# Side-chain preferences of a minibinder against a LysR family regulator

An arginine projects from a β-strand in the site studied here, on a DNA-binding transcriptional regulator of the LysR family from Actinomycetes. Small hydrophobic residues line the same strand, with helices and loops around it. The binder is a 74-residue miniprotein. Every structure and effect on binding described here comes from computation, not experiment.

Target sequence: MNRSFTEETGAGIRLVRGDSPLAGVDTGEADAAVVRGDVPEGAKVRARRLSGERRVAAVARSAPLAARRVLDWAELAGHPLVVNTVTGTARPELWPPEARPQVRCTAGNVDEWVEAIAAGHGVGVAPEAVRRHAHPGVRYIRLKNAPEVPVHVVTPLDGAHPLAVRYAAAAERLLTAPGR

Starting binder sequence: MEEIRIRVGRGNRIHLVITFDDGDQVTFRIDPETAIRIVRRLKRRGIDPLIDADAPLSAEDEALLAELRRIARA

Here is the predicted structure of the unmutated complex.
């Protein structure tokens, strides 16, 4: 029995943040979604936590930090932070209250975030996969002692696919590395 | 054996479609980085996903599709 959803409707262009994984689940476009970071408060979904994703630092190539091979999470508190306010997974609240980085610059997307870092406005913190956004003025550096980025599979609170638990397990197998 | 498909749509609307032996399907909305990670894992495990597009794509989305296909063949 086939219950796949198709996306190719000609109903017109929606100008909301329709690229969010939750939007696809809310509209029935998909049975589930993978969300990096916290699930929005009040979202009408059930979330299953998967294994987390490591974080990396992003620094200007011109900065003294760029000479480092590895940075400690705690030392980032001494540097201005550039925050992607829309899709970013890092907030100053991830550090203890007495030792938080100051947010000096915000960005609305990854491209702006990378440009701000390259220009020397601060350091960035992101899931390791963000390394694919190469920029000649930015170096990505391994972090130690950083909290992982939470990764969730989300399904609708109502009308979840009957085999969602089985399929969440399959998704976990595909999304996480077995044995590091 | 389940079939695994990655379908690239406009505006980074990427779906992972898993079809099970009994014909049931589950569709996951994923982002480009997750899609790349999945294809790499499947390649390491000797599993060949179907990789296609469900609409005419922008140049940016076409580049992602080509990258996914390249990884699957590497």
């Amino acid at each position: 029995m086939n219950r796949s959803f198709t996306e190719e409707t000609g109903a017109g262009i929606r100008l909301v943040r329709g690229d969010s994984p939750l939007a696809g689940v809310d509209t029935g476009e998909a049975d589930a979604a993978v969300v990096r970071g916290d699930v929005p408060e009040g979202a009408k979904v059930r979330a299953r936590r998967l294994s987390g994703e490591r974080r990396v630092a992003a620094v200007a190539r011109s900065a003294p930090l760029a000479a480092r091979r590895v940075l400690d999470w705690a030392e980032l508190a001494g540097h201005p932070l550039v925050v992607n306010t829309v899709t970013g997974t890092a907030r100053p609240e991830l550090w203890p209250p007495e030792a938080r980085p100051q947010v000096r610059c915000t960005a609305g997307n990854v491209d702006e975030w990378v440009e701000a870092i390259a220009a020397g406005h601060g350091v960035g913190v992101a899931p390791e996969a963000v390394r694919r956004h190469a920029h000649p003025g930015v170096r990505y550096i391994r972090l130690k002692n950083a909290p992982e980025v939470p990764v969730h599979v989300v399904t609708p609170l109502d009308g979840a696919h009957p085999l969602a638990v089985r399929y969440a397990a399959a998704a976990e197998r595909l999304l996480t590395a077995p044995g590091r | 054996m389940e079939e695994i498909r990655i379908r690239v749509g406009r505006g980074n609307r990427i779906h992972l479609v898993i079809t099970f032996d009994d014909g049931d399907q589950v569709t996951f909305r994923i982002d480009p980085e997750t899609a790349i990670r999945i294809v790499r894992r499947l390649k390491r495990r000797g599993i060949d996903p179907l990789i296609d597009a469900d609409a005419p794509l922008s140049a940016e989305d076409e580049a992602l599709l080509a990258e996914l296909r390249r990884i699957a063949r590497a």

The arginine, target R36, forms a salt bridge with binder D31. The binder's third strand pairs with the target backbone at D31, A32 and V34, while its first helix lies against target R132, L174 and L175. Each variant is built on the current lead, the best design up to that point, and is compared with it.

## The first strand and the first helix

G9K, in the binder's first strand, earns a predicted verdict of much improved binding. The glycine has no stable target contact, and the lysine only grazes target E29. Elsewhere, binder D24 gains a hydrogen bond to target Y167 and binder F28 meets target A33, while binder R29 loses its contact with target P21 and its salt bridge to E29.

A positive charge near the acidic E29 may help, as may replacing a flexible glycine within a strand, but so light a contact does not explain the size of the gain. This variant becomes the current lead.

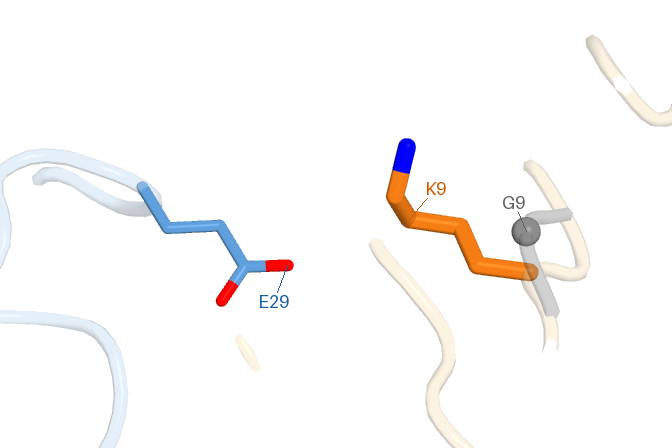
G9K is shown beside target E29, with the old residue in gray, the new side chain in orange and the target residue in blue. These views use one predicted model apiece and draw its polar contacts as dashes; the description keeps to bonds found in a majority of the models.

The predicted outcome for T34S, in the binder's first helix, is a large loss relative to the current lead. The threonine rests against target V34 and L175, whereas the serine variant cannot be placed reliably on the target. Serine keeps the hydroxyl but lacks the methyl group, which suggests that this small nonpolar surface matters between hydrophobic neighbors. T34 is retained.

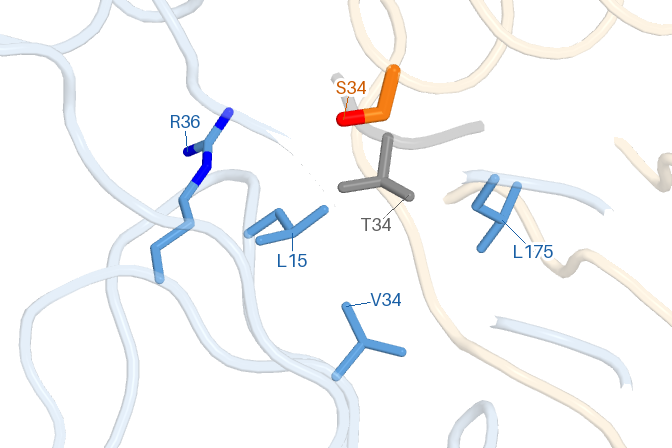
T34S is shown with target L15, V34, R36 and L175.

## The charged rim and the paired strand

If the binder carries both E2I and D22Q, it is expected to bind far less strongly. Both positions lie in loops, where binder E2 forms a salt bridge with target R173 and binder D22 with target R166. The variant has no dependable bound structure. Removing negative charge opposite these arginines is a plausible cause, although the share of each mutation is unknown. Neither is kept.

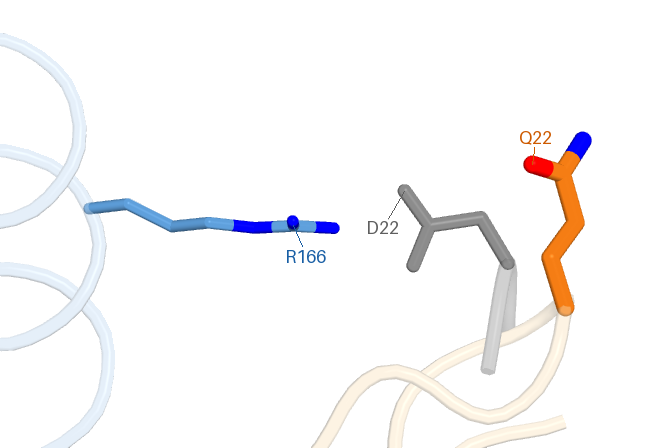
D22Q is shown near target R166, with the variant laid onto the earlier design's pose.

The next variant combines D31S, in the loop before the binder's first helix, with E67F, in its second helix. The computed result is a steep decline in binding. In the current lead, binder D31 pairs with target R36 and binder E67 with target R132. Neither serine nor phenylalanine can form such a salt bridge, and the variant's placement is uncertain. Lost charge pairing may again be responsible, and the pair is discarded.

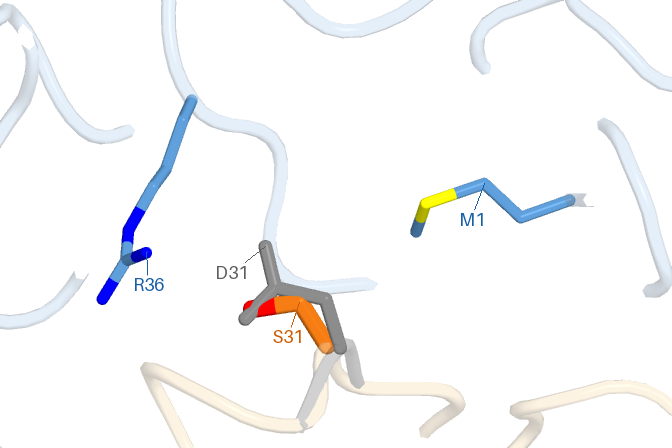
D31S is shown with target M1 and R36.

R13K with E33G is predicted to impair binding severely. On the binder's second strand, lysine preserves the salt bridge that R13 makes to target E29. The change in the first helix is more drastic. Binder E33 lies against target R36, A129 and V130, forms a salt bridge with R132 and hydrogen-bonds to H133, whereas glycine only brushes R36 and A129. Binder I36 also loses contact with target R132.

The contacts point toward E33G as the main cause, but neither mutation is tested alone. The current lead stands.

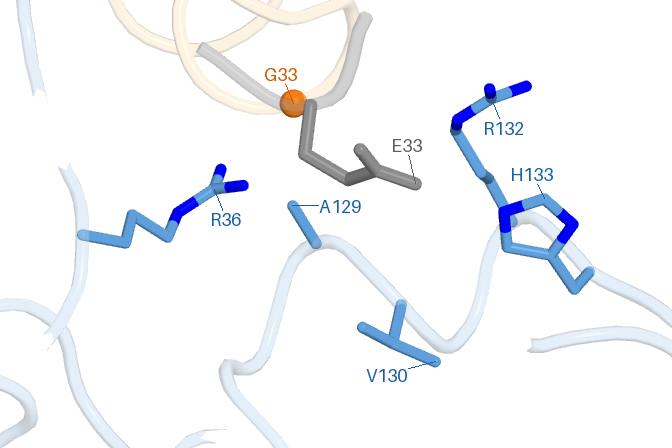
E33G is shown among target R36, A129, V130, R132 and H133.

For E2M together with F28V, the modelled verdict is much worse binding. Methionine gives up the salt bridge from binder E2 to target R173 and finds no lasting partner. On the third strand, binder F28 spans target A32, A33, Y167 and A171, but valine reaches only A32 and A33. Binder L16 also parts from target L174, and binder D24 loses a salt bridge to target R166.

Valine appears too short to link the target's strand and helix, though the lost charge at position 2 may contribute. Both mutations are dropped.

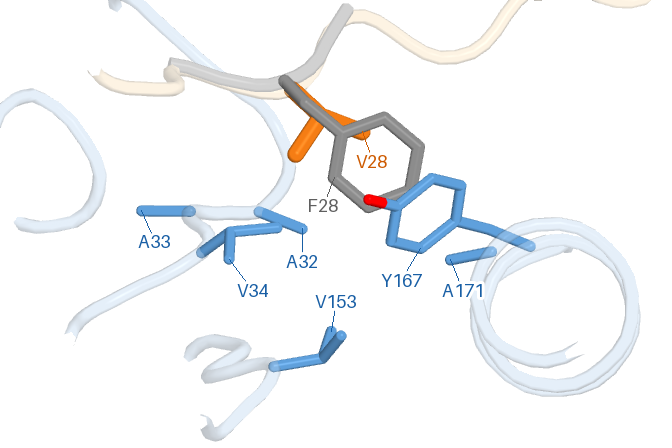
F28V is shown with target A32, A33, V34, V153, Y167 and A171.

Against the current lead, the computed outcome for D31S alone is a large loss. The binder's aspartate lies along target R36 and pairs with its charge, while serine scarcely reaches it. Other contacts disappear too, including binder T34 with target V34 and the hydrogen bond from binder R41 to the backbone of target L174. D31S is therefore damaging even without E67F, most likely because R36 loses an acidic partner. D31 stays.

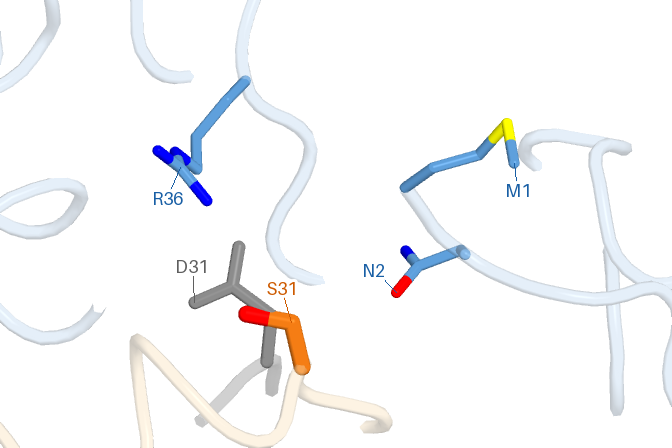
D31S is shown with target M1, N2 and R36.

With R13N and D31W, the binder is predicted to hold the target far more weakly. The original side chains form salt bridges, binder R13 with target E29 and binder D31 with target R36. Both replacements are neutral, and no trustworthy bound arrangement emerges. The result fits a need for negative charge at binder position 31, but the bulk of tryptophan or the change at position 13 could also matter. Neither is carried forward.

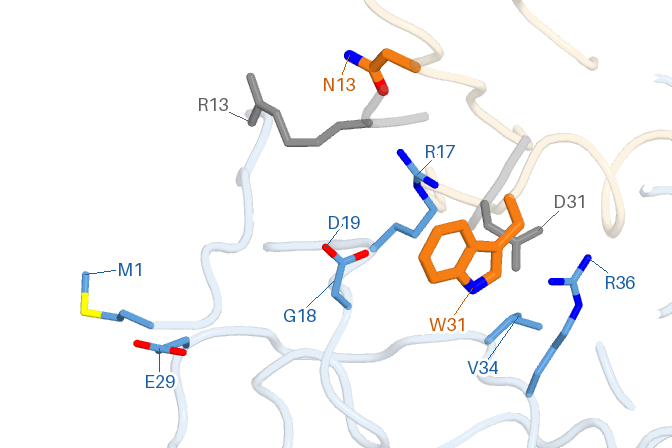
D31W and R13N are shown with nearby target residues, including E29, V34 and R36.

L16V, in the binder's second strand, is paired with T34D, in its first helix. Modelled binding declines sharply. Binder L16 sits against target L174, which the shorter valine hardly reaches, and aspartate keeps neither of the threonine's contacts with target V34 and L175. The binder shifts on the target, separating its R13 and H15 from target E29 and its F20 from target Y167.

Like T34S, this suggests that a more polar residue suits position 34 poorly, although L16V may share the responsibility. The current lead is unchanged.

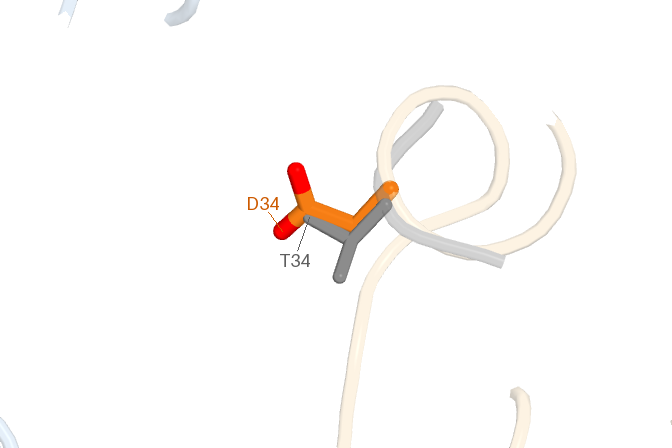
T34D is shown with the old binder laid onto the new pose and no target residue close enough to be drawn.

## The sheet beside the target's acidic loop

R29A, in the binder's third strand, is predicted to make essentially no difference to binding. Alanine keeps the backbone hydrogen bonds with target A32 and V34 and the contact with A33. It loses a hydrogen bond to the backbone of target A23 but picks up contact with P21. This position seems to contribute mainly through strand pairing, which does not require a long side chain. With no advantage evident, R29 remains.

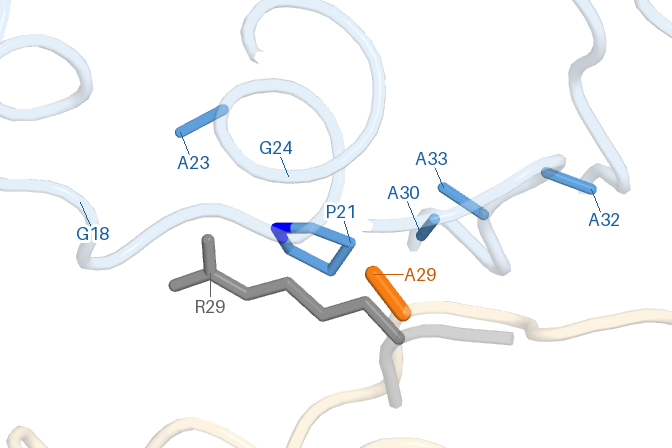
R29A is shown with surrounding target residues, including P21, A23, A32 and A33.

The computed verdict on R13M, in the binder's second strand, is weaker binding. Arginine forms a salt bridge with target E29, whereas methionine makes only glancing contact. Because methionine is also long and flexible, the loss probably reflects the missing positive charge. R13 is kept.

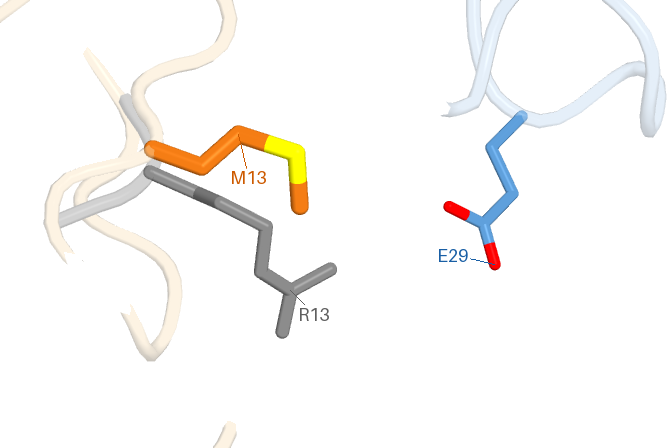
R13M is shown beside target E29.

## The first helix and the neighboring strands

For I36V with R41N, both in the binder's first helix, the predicted outcome is a gain over the current lead. Valine maintains the isoleucine's contact with target R132. Binder R41 hydrogen-bonds to the backbone of target L174 and T176, while asparagine bonds to that of L174 and L175 and rests against P178. Binder R44 now meets target P178 as well, and binder F28 extends its contacts to target V34 and V153, although binder T34 leaves target L175.

The compact amide may let the binder settle more closely while still satisfying the target backbone, but its effect cannot be separated from that of I36V. Both mutations join G9K in the current lead.

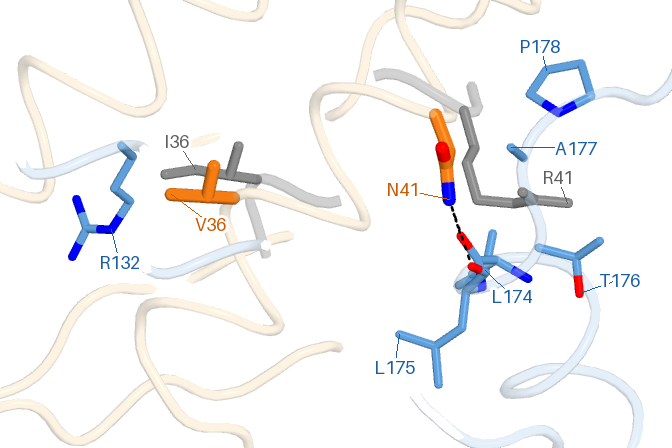
R41N and I36V are shown with target R132, L174, L175, T176, A177 and P178.

If D31K and R37E are introduced together, the binder is expected to bind far less strongly. Binder D31 pairs with target R36, while binder R37, in the first helix, pairs with target E53 and hydrogen-bonds to the backbone of L175. The variant has no reliable docked position. Each reversal would bring like charges together, so repulsion at either site is a reasonable explanation. Neither is adopted.

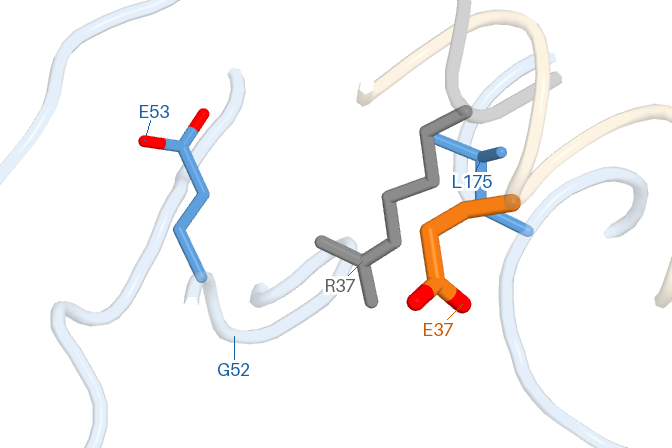
R37E is shown with target G52, E53 and L175.

Another variant carries D22E in a binder loop and F28W in the third strand. The result is a large decline in predicted binding. Binder D22 forms a salt bridge with target R166, and binder F28 now fits among target A32, A33, V34, V153, Y167 and A171. The new complex is too uncertain for its contacts to be read.

Glutamate preserves the charge, so crowding by the larger tryptophan ring is the likelier cause, though it is not isolated. D22 and F28 stay.

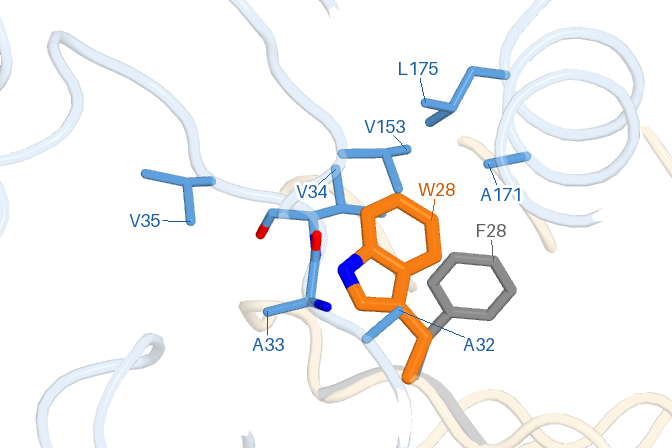
F28W is shown with the variant laid onto the earlier design's pose, among target residues including A32, V34, V153 and A171.

E33D, in the binder's first helix, probably improves binding, according to the prediction. Aspartate keeps the glutamate's partners on the target: salt bridges with R36 and R132, a hydrogen bond to H133, and contact with A129 and V130. Binder D31 gains close contact with target R36, while packing is lost between binder T34 and target V34 and between binder E67 and target R132.

A shorter acid may hold the same network with less flexibility to give up, but the contacts alone do not explain the gain. E33D is added to the current lead.

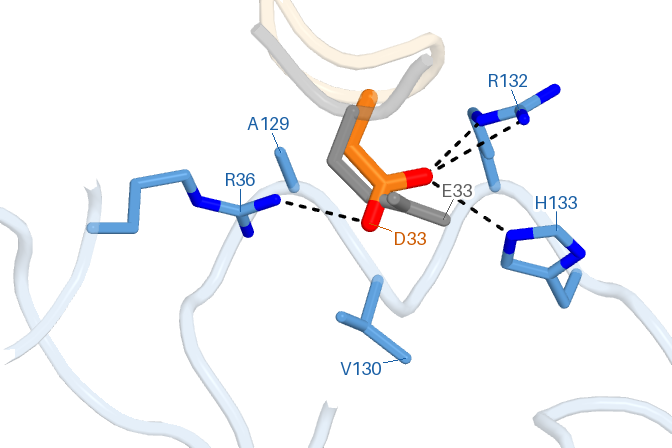
E33D is shown among target R36, A129, V130, R132 and H133.

K9M, in the binder's first strand, receives a modelled verdict of worse binding. Lysine and methionine both only skim target E29. Elsewhere, binder H15 gains a hydrogen bond to that glutamate, and binder D33 loses contact with target V130. Taken with G9K, the result suggests that lysine offers more than a replacement for glycine, perhaps through longer-range attraction to the acidic loop. K9 is retained.

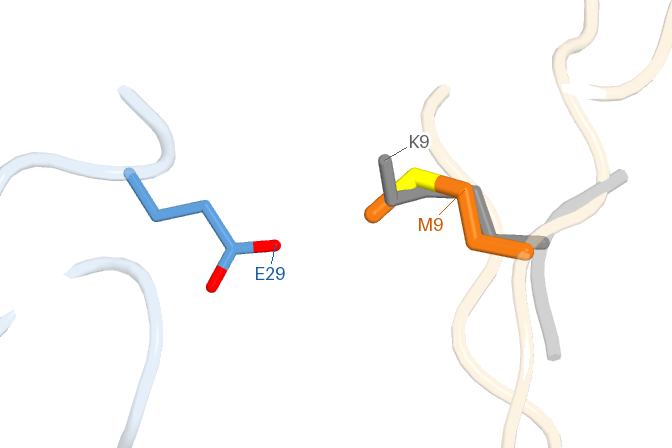
K9M is shown beside target E29.

Compared with the current lead, the computed outcome for N41I in the first helix is a large loss. Isoleucine touches target L175 and A177, but its side chain cannot reproduce the asparagine's hydrogen bonds to the backbone of L174 and L175. Target P178 also loses its contacts with binder positions 41 and 44. Both arginine and asparagine can donate hydrogen bonds here, so the end of this target helix appears to favor a donor over added hydrophobic surface. N41 stays.

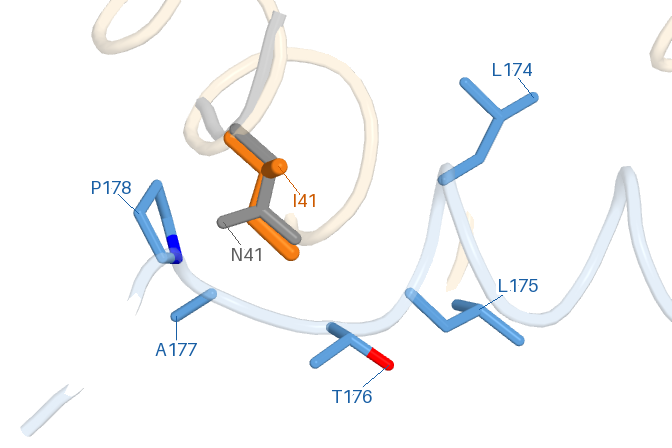
N41I is shown with target L174, L175, T176, A177 and P178.

With R29E in its third strand, the binder is predicted to bind far more weakly. Binder R29 pairs through its backbone with target A32 and V34 and lies against A33, but the glutamate variant finds no convincing position on the target. Since alanine is tolerated here in an earlier lead, losing arginine is unlikely to be the whole cause. The new negative charge may instead be repelled by the nearby target E29 and D31. The mutation is not kept.

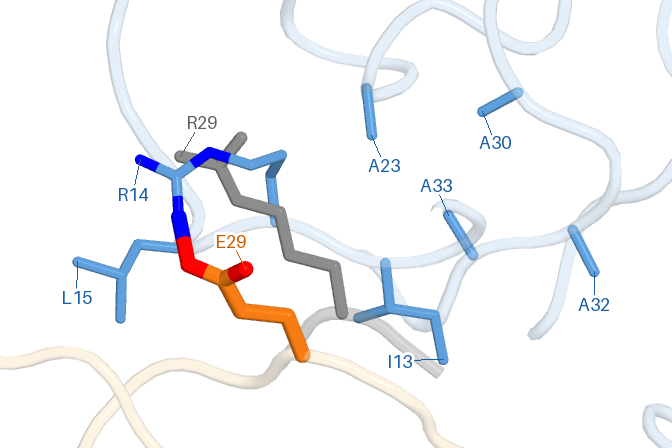
R29E is shown with surrounding target residues, including A23, A30, A32 and A33.

## The complete interface

The best design overall carries G9K, E33D, I36V and R41N. Its predicted binding is far better than that of the starting design, and its interface is modelled with confidence.

Final binder sequence: MEEIRIRVKRGNRIHLVITFDDGDQVTFRIDPDTAVRIVRNLKRRGIDPLIDADAPLSAEDEALLAELRRIARA

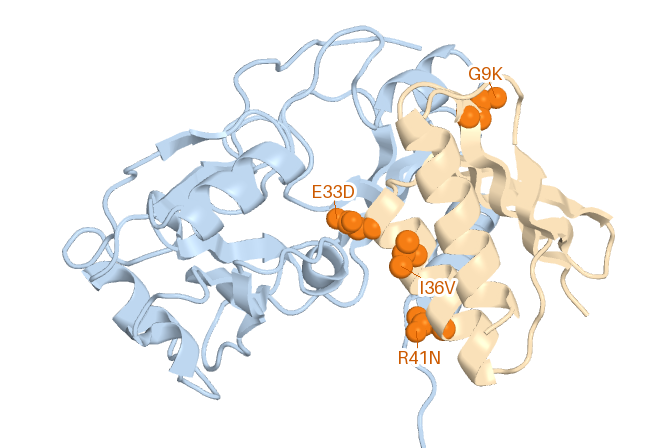
The whole final complex is shown with the target in pale blue, the binder in pale orange and the side chains that differ from the start as orange spheres.

The predictions favor a binder that pairs with the target strand through the backbone of positions 27 and 29, with phenylalanine at 28 filling the hydrophobic space between that strand and the adjacent helix. Binder I4, L16, I18 and I38 cover target L174, and threonine is preferred to the more polar residues tried at 34. At binder position 41, they favor a hydrogen-bond donor for the target backbone, with asparagine, accompanied by valine at 36, doing best.

Around this core, the predictions favor complementary charge. Aspartates at binder positions 31 and 33 engage target R36, with D33 also reaching R132 and H133, while basic residues at 9 and 13 face target E29. The salt bridges from binder E2, D22, R37 and E67 also seem worth preserving, although the evidence for them comes only from paired mutations. The changes to avoid are neutralizing or reversing these charges, placing an acid at 29 or a hydrophobic side chain at 41, and probably removing the side chain at 33 or making the one at 28 smaller or larger.